Changes to a nanobody designed against a YlxR family protein

The target is a YlxR family protein from Demequina, possibly just one domain of it: MTLSSQPLASRTPASDPSGPVRTCVGCRKLDAQSVLMRVVLDGNLVVADLNRSLPGRGAWLHRSDECLATALQRRAFGRAFRAPQADASGITLES

The starting nanobody, numbered straight along the chain rather than by an antibody scheme: QVQLQESGGGLVQAGGSLRLSCAASGNPRSLALMGWYRQAPGKEREFVAAILRSGGAGYADSVKGRFTISRDNAKNTVYLQMNSLKPEDTAVYYCASGFRRYWGQGTQVTVSS

Predicted starting complex, target first:
Amino acid sequence: MTLSSQPLASRTPASDPSGPVRTCVGCRKLDAQSVLMRVVLDGNLVVADLNRSLPGRGAWLHRSDECLATALQRRAFGRAFRAPQADASGITLES
Amino acid sequence: QVQLQESGGGLVQAGGSLRLSCAASGNPRSLALMGWYRQAPGKEREFVAAILRSGGAGYADSVKGRFTISRDNAKNTVYLQMNSLKPEDTAVYYCASGFRRYWGQGTQVTVSS
């Protein structure tokens, strides 16, 4: 039995309640995988994995401009992928 | 800009095979992640398969083991090999790129029993 940290209420309104919890690389807070965007590294390019189907190490990010900006400022993608030259300039948020 | 053109659709009997192609042109970043989606009449468009420039691929559960996505980076072309086709695979198949920002016009696949 595994308990996850609950920085928010225990509600997970749009996701499987038994689904995984991941840390956002921007804000460093835990959230349900279902509300986070998965990204993967392809060469040096950070690529959004919208269908969570692609192989490789994943990093997770809230779909917010604030979390994306914080991740870029902290160079969080390079750290998460152990790739200091990771290029996340092509990541866009669709809503 | 990005242009995507699908081909290879058609009518095939259940159990048969088809190979779809998507010829692509445009900004290399916009073509890094490419994929296939499909839409049956009266249903929402659904994910089928995606492929990275490096060749890493992912599949929807409904097609895993029957469909194979591949790409030829020199030709900027993405392929979908569809084997063991079923009537429920009948749909318009769309090529997509750029976080699903760019779409082709679609190619019809019809699987008869």

Nothing here is measured in a lab: the structures and the effect of every change are computed predictions.

Trial 1. Relative to the starting design, L52A/G56P/Y59F makes the predicted interaction much weaker. All three changes are in the binder's CDR2, where Leu52 lies against target Val40, Asp42, Val47 and Leu54. Binder Gly56 only grazes target Leu54 and Pro55, and Tyr59 grazes target Ser53. The variant has no reliable modelled pose, so there are no new contacts to compare. Alanine removes most of a hydrophobic side chain and proline restricts the backbone, so either could be responsible, but the three changes can't be separated.

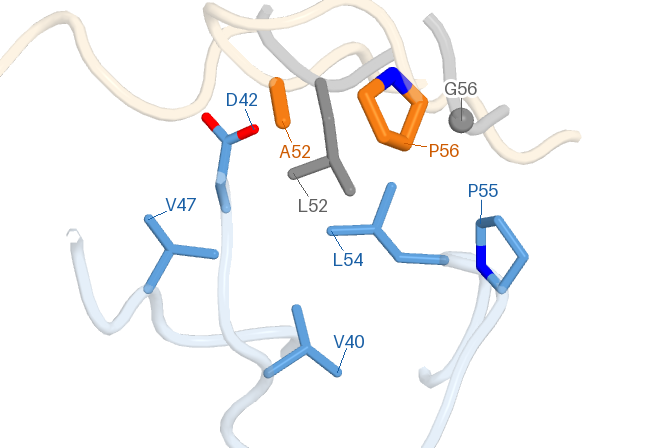
L52A and G56P near target Val40, Asp42, Val47, Leu54 and Pro55, with old side chains in gray, new ones in orange and target residues in blue. Each close-up shows one of several predicted models, with close polar atoms joined by dashes; the description keeps to bonds found in a majority of the models.

Trial 2. With L33V/R100E, binding rises, per the model. In CDR1, Leu33 touches target Val47 and Leu54, while the shorter valine keeps only Val47. In CDR3, position 100 rests on target Leu50 as either arginine or glutamate. Elsewhere, binder Arg29 loses target Leu45, and binder Leu52 loses target Val40 and Val47, so the contacts don't explain the gain. Reversing the charge may suit this arginine-rich target, though no new salt bridge appears. Both changes carry forward into the current lead.

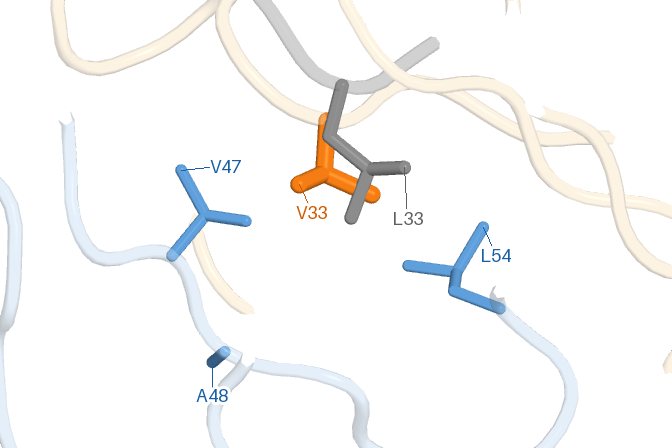
L33V beside target Val47, Ala48 and Leu54.

Trial 3. G58H: a much worse binder, by prediction. Gly58 in CDR2 sits at the edge of target Ser53 and Leu54, and with histidine there the model finds no convincing pose. Glycine takes up almost no room and allows unusual backbone angles, so the ring may crowd the target or distort the binder.

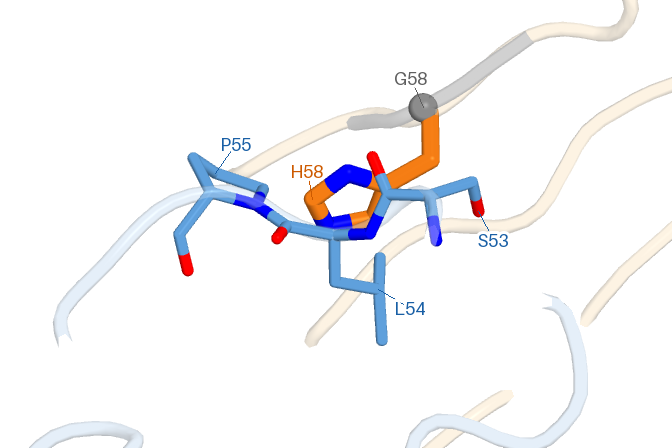
G58H laid onto the earlier design's pose, near target Ser53, Leu54 and Pro55.

Trial 4. Compared with the current lead, L52I/E100R makes the modelled interaction far weaker. Binder Ile52 meets target Asp42 and Leu54 just as leucine does, and the restored Arg100 meets target Leu50 just as glutamate does. With the same partners on both sides, the cause isn't visible in the contacts. It could be the different shape at 52, the return of positive charge at 100, or both.

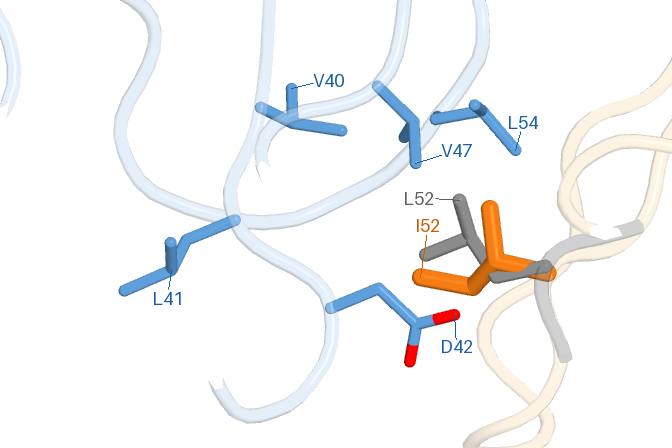
L52I among target Val40, Leu41, Asp42, Val47 and Leu54.

Trial 5. With I51L, predicted binding drops sharply. This CDR2 position only brushes target Leu54, before and after. Isoleucine and leucine are the same size but branch at different carbons, so a plausible reading is that Ile51 supports the loop from within the binder and leucine does that job less well.

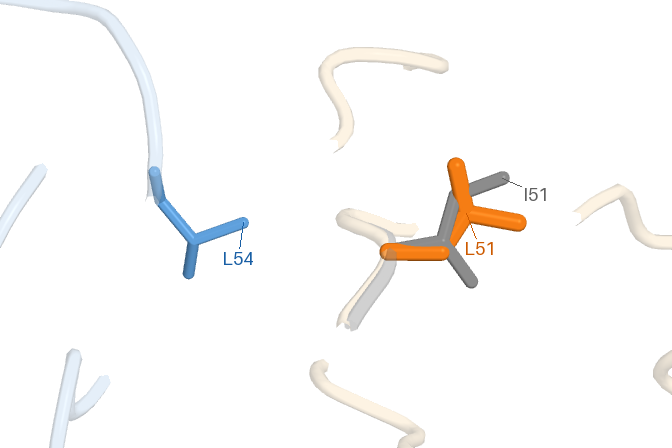
I51L next to target Leu54.

Trial 6. G56T/F99L/R101K: a worse binder in the model. Binder Thr56 now presses on target Pro55, which glycine hardly reaches. In CDR3, Leu99 keeps the contacts Phe99 has with target Ala48 and Leu50, and Lys101 lies on target Ser95, whereas Arg101 grazes Thr92. Binder Leu52 also regains target Val47 as binder Val33 loses it. The added contacts bring no net benefit, and the loss can't be assigned to one change.

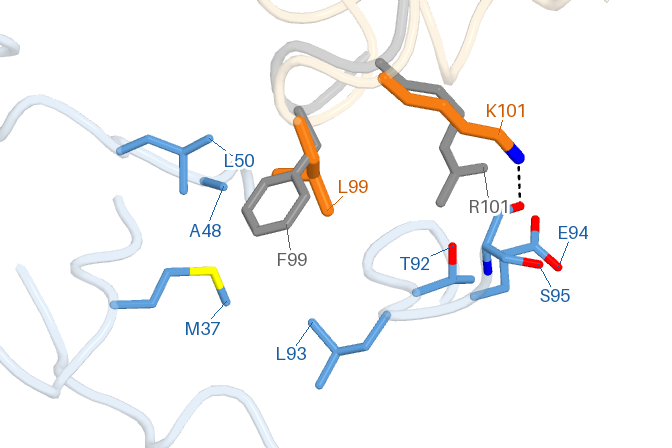
F99L and R101K near target Ala48, Leu50, Thr92 and Ser95.

Trial 7. Against the current lead, L52I alone makes the predicted interaction weaker. Position 52 still touches target Asp42 and Leu54, and binder Arg29 picks up target Gly90, so no lost contact accounts for it. The fit may be sensitive to the exact shape of the side chain. The drop is smaller than in trial 4, which suggests that E100R adds to the loss there and that glutamate is the better residue at 100.

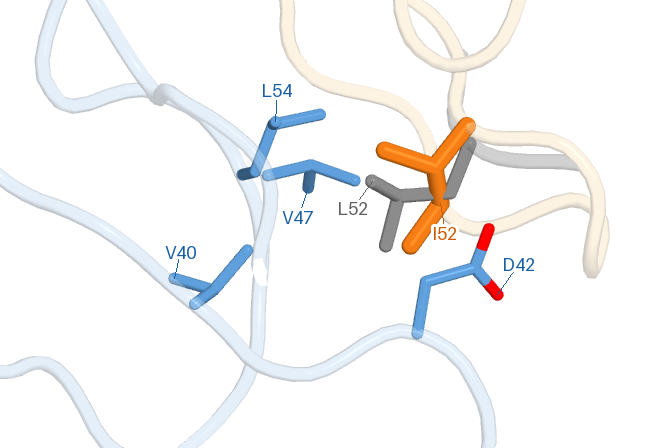
L52I with target Val40, Asp42, Val47 and Leu54.

Trial 8. With A57L, binding falls a long way, per the model. Binder Ala57, in CDR2, skims target Ser53, Leu54 and Pro55, and leucine does no more than that. The extra hydrophobic bulk finds nothing to settle against. It may disturb the loop instead, though the contacts show no cause.

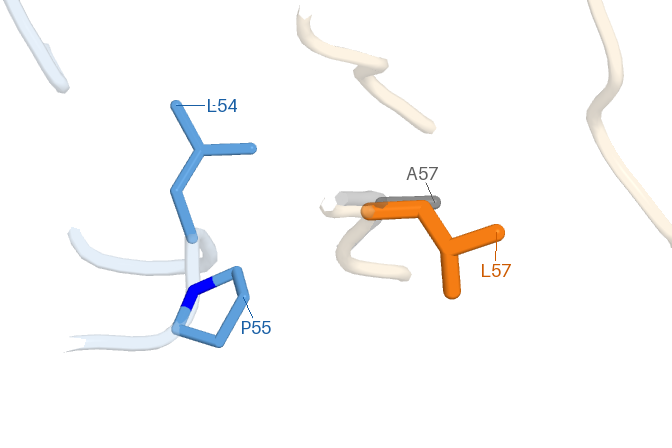
A57L near target Leu54 and Pro55.

Trial 9. R53T/S54R/R101H: predicted to be a worse binder. In the current lead, CDR2 holds target Asp42 through backbone hydrogen bonds at Arg53 and Ser54, plus one from the serine side chain. The backbone bonds survive, and Thr53 adds a side-chain bond to Asp42, but Arg54 loses the one serine makes and leans on target Gly43 with no salt bridge. Binder His101 lies against target Glu94, in place of arginine's faint contact with Thr92. The serine hydroxyl may be especially well placed for the aspartate, but this trial doesn't isolate it.

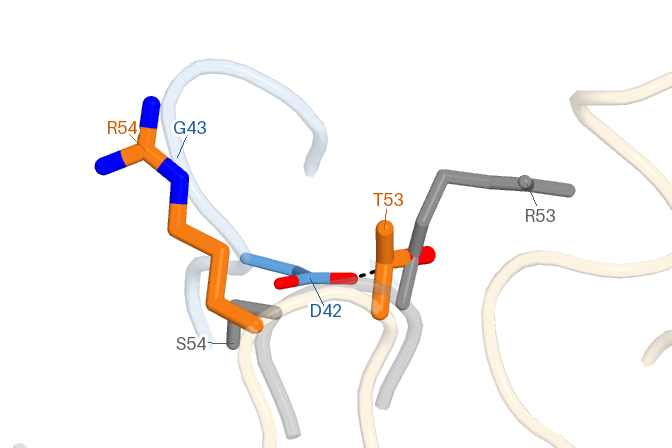
S54R and R53T beside target Asp42 and Gly43.

Trial 10. Relative to the current lead, L52T makes the modelled interaction neither stronger nor weaker. Threonine keeps the contacts with target Asp42 and Leu54 and adds a hydrogen bond to Asp42, while binder Arg29 regains target Leu45. The new bond may offset the smaller hydrophobic surface. Threonine branches at the same carbon as isoleucine, so branching alone can't explain trial 7. The current lead keeps Leu52.

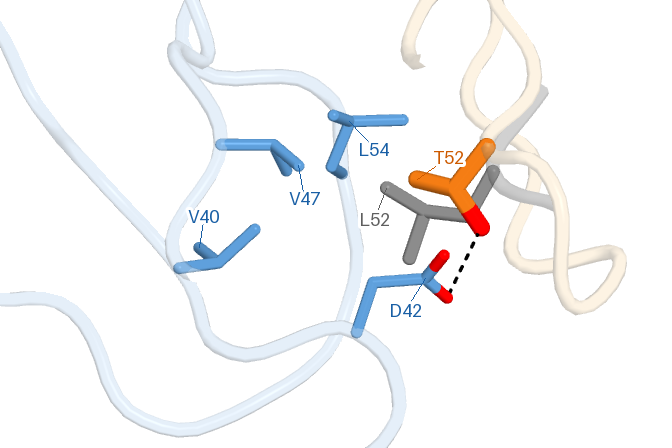
L52T among target Val40, Asp42, Val47 and Leu54.

Trial 11. With I51S/L52V, predicted binding drops steeply. The model can't place this variant with confidence, so what becomes of binder residue 52's contacts with target Asp42 and Leu54 is unknown. Serine is the stronger suspect: even leucine is costly at 51, whereas threonine, which is shaped much like valine, is tolerated at 52.

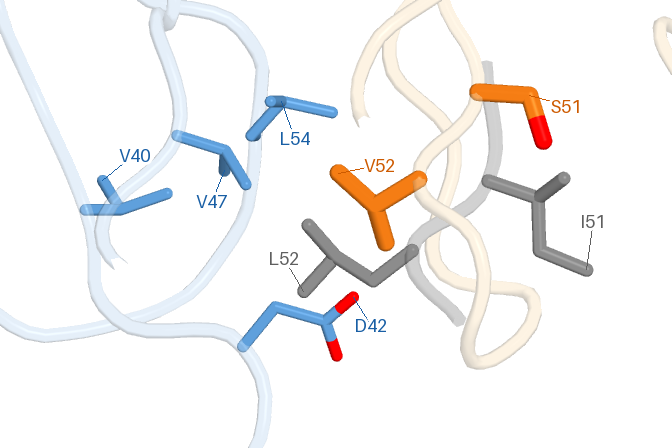
L52V and I51S near target Val40, Asp42, Val47 and Leu54.

Trial 12. G56S: a far worse binder, as computed. Binder Ser56 rests on target Pro55, as Thr56 does in trial 6, and binder Leu52 again picks up target Val47. Even this small side chain is costly despite the added contact. That suggests the CDR2 turn needs the backbone freedom of glycine.

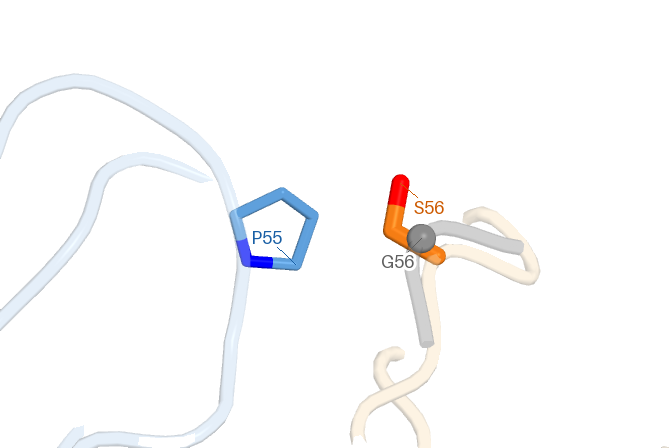
G56S against target Pro55.

Trial 13. Compared with the current lead, F99T makes the predicted interaction stronger. Binder Phe99 lies on target Ala48 and Leu50, while threonine only grazes Leu50 and Thr92. Contact is lost, so packing doesn't explain the gain. Perhaps the aromatic ring is an awkward fit, and a smaller polar residue lets CDR3 sit more comfortably. Thr99 joins the current lead.

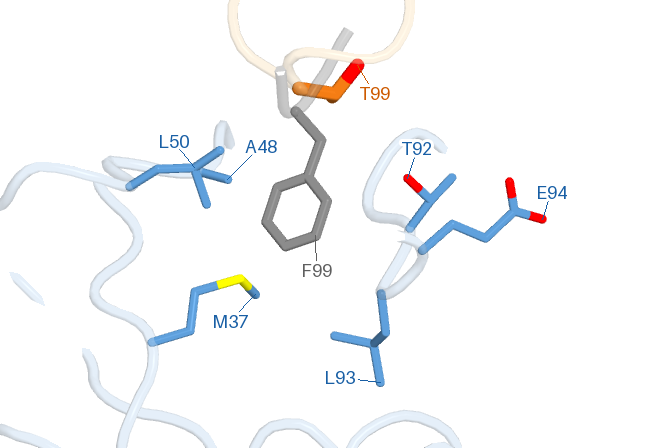
F99T near target Ala48, Leu50 and Thr92.

Trial 14. With R29M/A57I, binding drops, per the model. In CDR1, Arg29 forms a salt bridge with target Asp87 and a hydrogen bond with Ser89. Methionine gives up both and lies along target Leu45, Ser89 and Gly90. Binder Ile57 skims target Ser53, Leu54 and Pro55 as alanine does, and binder Thr99 gains target Ala48. The lost polar bonds could matter, but so could the bulk at 57, given trial 8.

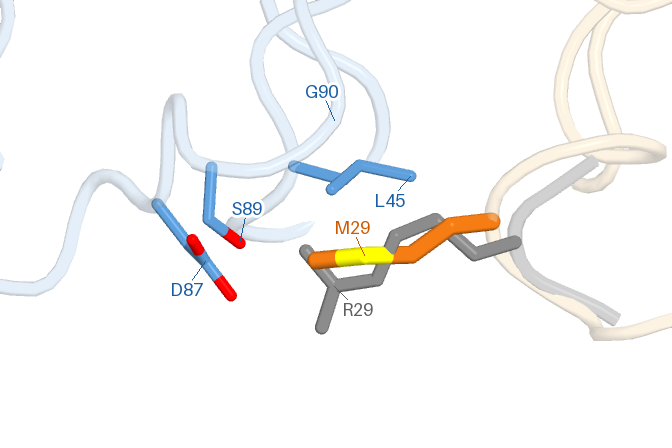
R29M beside target Leu45, Asp87, Ser89 and Gly90.

Trial 15. R29Y/L52V/T99Q: a better binder, by prediction. Binder Tyr29 lies against target Leu45, Asp87 and Gly90 and hydrogen bonds to Asp87 and Ser89, combining packing like methionine's with polar bonds to both of arginine's partners. Binder Val52 keeps target Asp42 and Leu54. Binder Gln99 reaches further than threonine, touching target Ala48 and Thr92 and hydrogen bonding to the Thr92 backbone. The new contacts at 29 and 99 are plausible sources of the gain, but neither change is tested alone. All three carry forward, and valine's presence here points further toward I51S as the problem in trial 11.

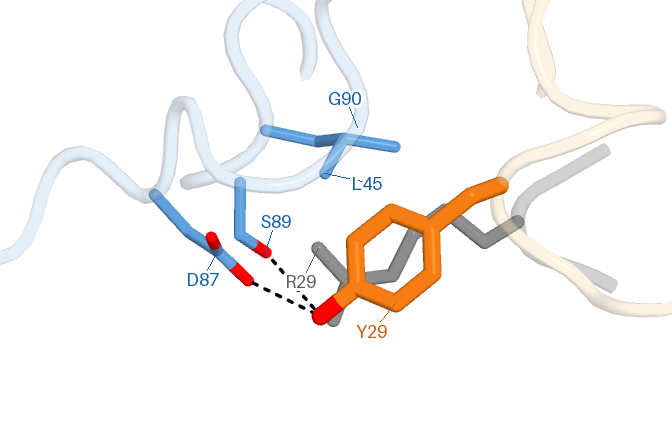
R29Y with target Leu45, Asp87, Ser89 and Gly90.

Trial 16. Against the current lead, Y29E/G56I/Y59H makes the modelled interaction weaker. Binder Glu29 holds no stable contact with the target, losing all of tyrosine's packing and hydrogen bonds, perhaps because target Asp87 repels its negative charge. Binder Ile56 rests on target Pro55, and His59 grazes target Ser53 as tyrosine does. The loss at 29 is the most visible, but replacing Gly56 is costly by itself in trial 12 and may contribute here.

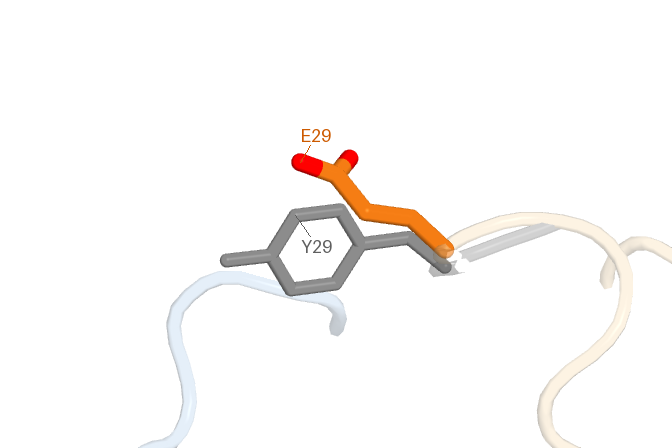
Y29E with the old binder laid onto the new pose, and no target residue close enough to draw.

Trial 17. With Y59F, predicted binding holds steady. Either ring at this CDR2 position only brushes target Ser53, so the hydroxyl appears to add little. That also makes Y59F an unlikely cause of the loss in trial 1. The current lead keeps Tyr59.

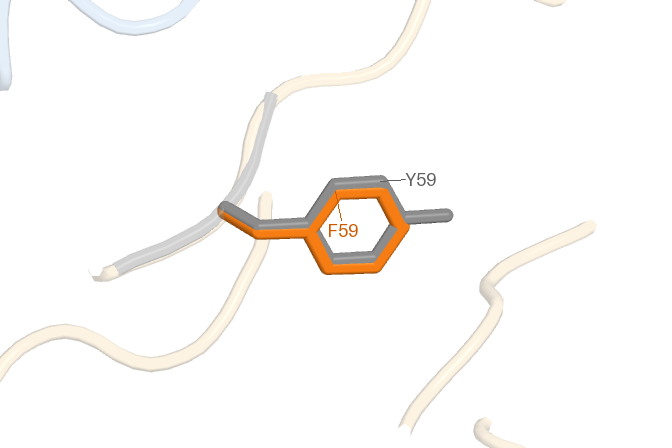
Y59F with the old binder laid onto the new pose, and no target residue near enough to show.

The best design overall comes from trial 15 and differs from the start by R29Y/L33V/L52V/F99Q/R100E. It is predicted to bind far better than the starting nanobody, with a confidently modelled interface.

Its sequence: QVQLQESGGGLVQAGGSLRLSCAASGNPYSLAVMGWYRQAPGKEREFVAAIVRSGGAGYADSVKGRFTISRDNAKNTVYLQMNSLKPEDTAVYYCASGQERYWGQGTQVTVSS

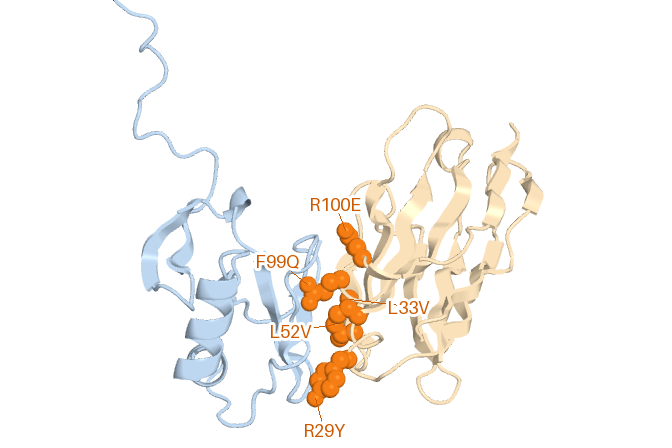
The whole final complex, with the target in pale blue, the binder in pale orange and the side chains that differ from the start as orange spheres.

For this target, the predictions favor a binder that pairs modest hydrophobic contacts with well-placed hydrogen bonds. In CDR1, that means a residue at 29 that can donate hydrogen bonds to target Asp87 and Ser89, with tyrosine also covering Leu45 and Gly90, and valine at 33 against target Val47. In CDR2, valine, leucine or threonine fits at 52 against target Asp42 and Leu54, while the backbone at 53 and 54 and the Ser54 hydroxyl hold Asp42. Framework Tyr37 hydrogen bonds to target Asn51, and framework Phe47 covers target Asn51 and Ser53, though neither binder position is varied.

In CDR3, the predictions favor a polar residue over phenylalanine at 99, where glutamine can reach the backbone of target Thr92. They also lean toward glutamate over arginine at 100, beside target Leu50, and the best design keeps Arg101 against target Thr92.

The modelled results argue against isoleucine at 52 and, less firmly, methionine or glutamate at 29. Above all, they favor leaving the binder's Ile51, Gly56, Ala57 and Gly58 alone. These residues hardly touch the target, yet a single change at each one brings a large predicted loss, probably because they shape the loop that holds target Asp42.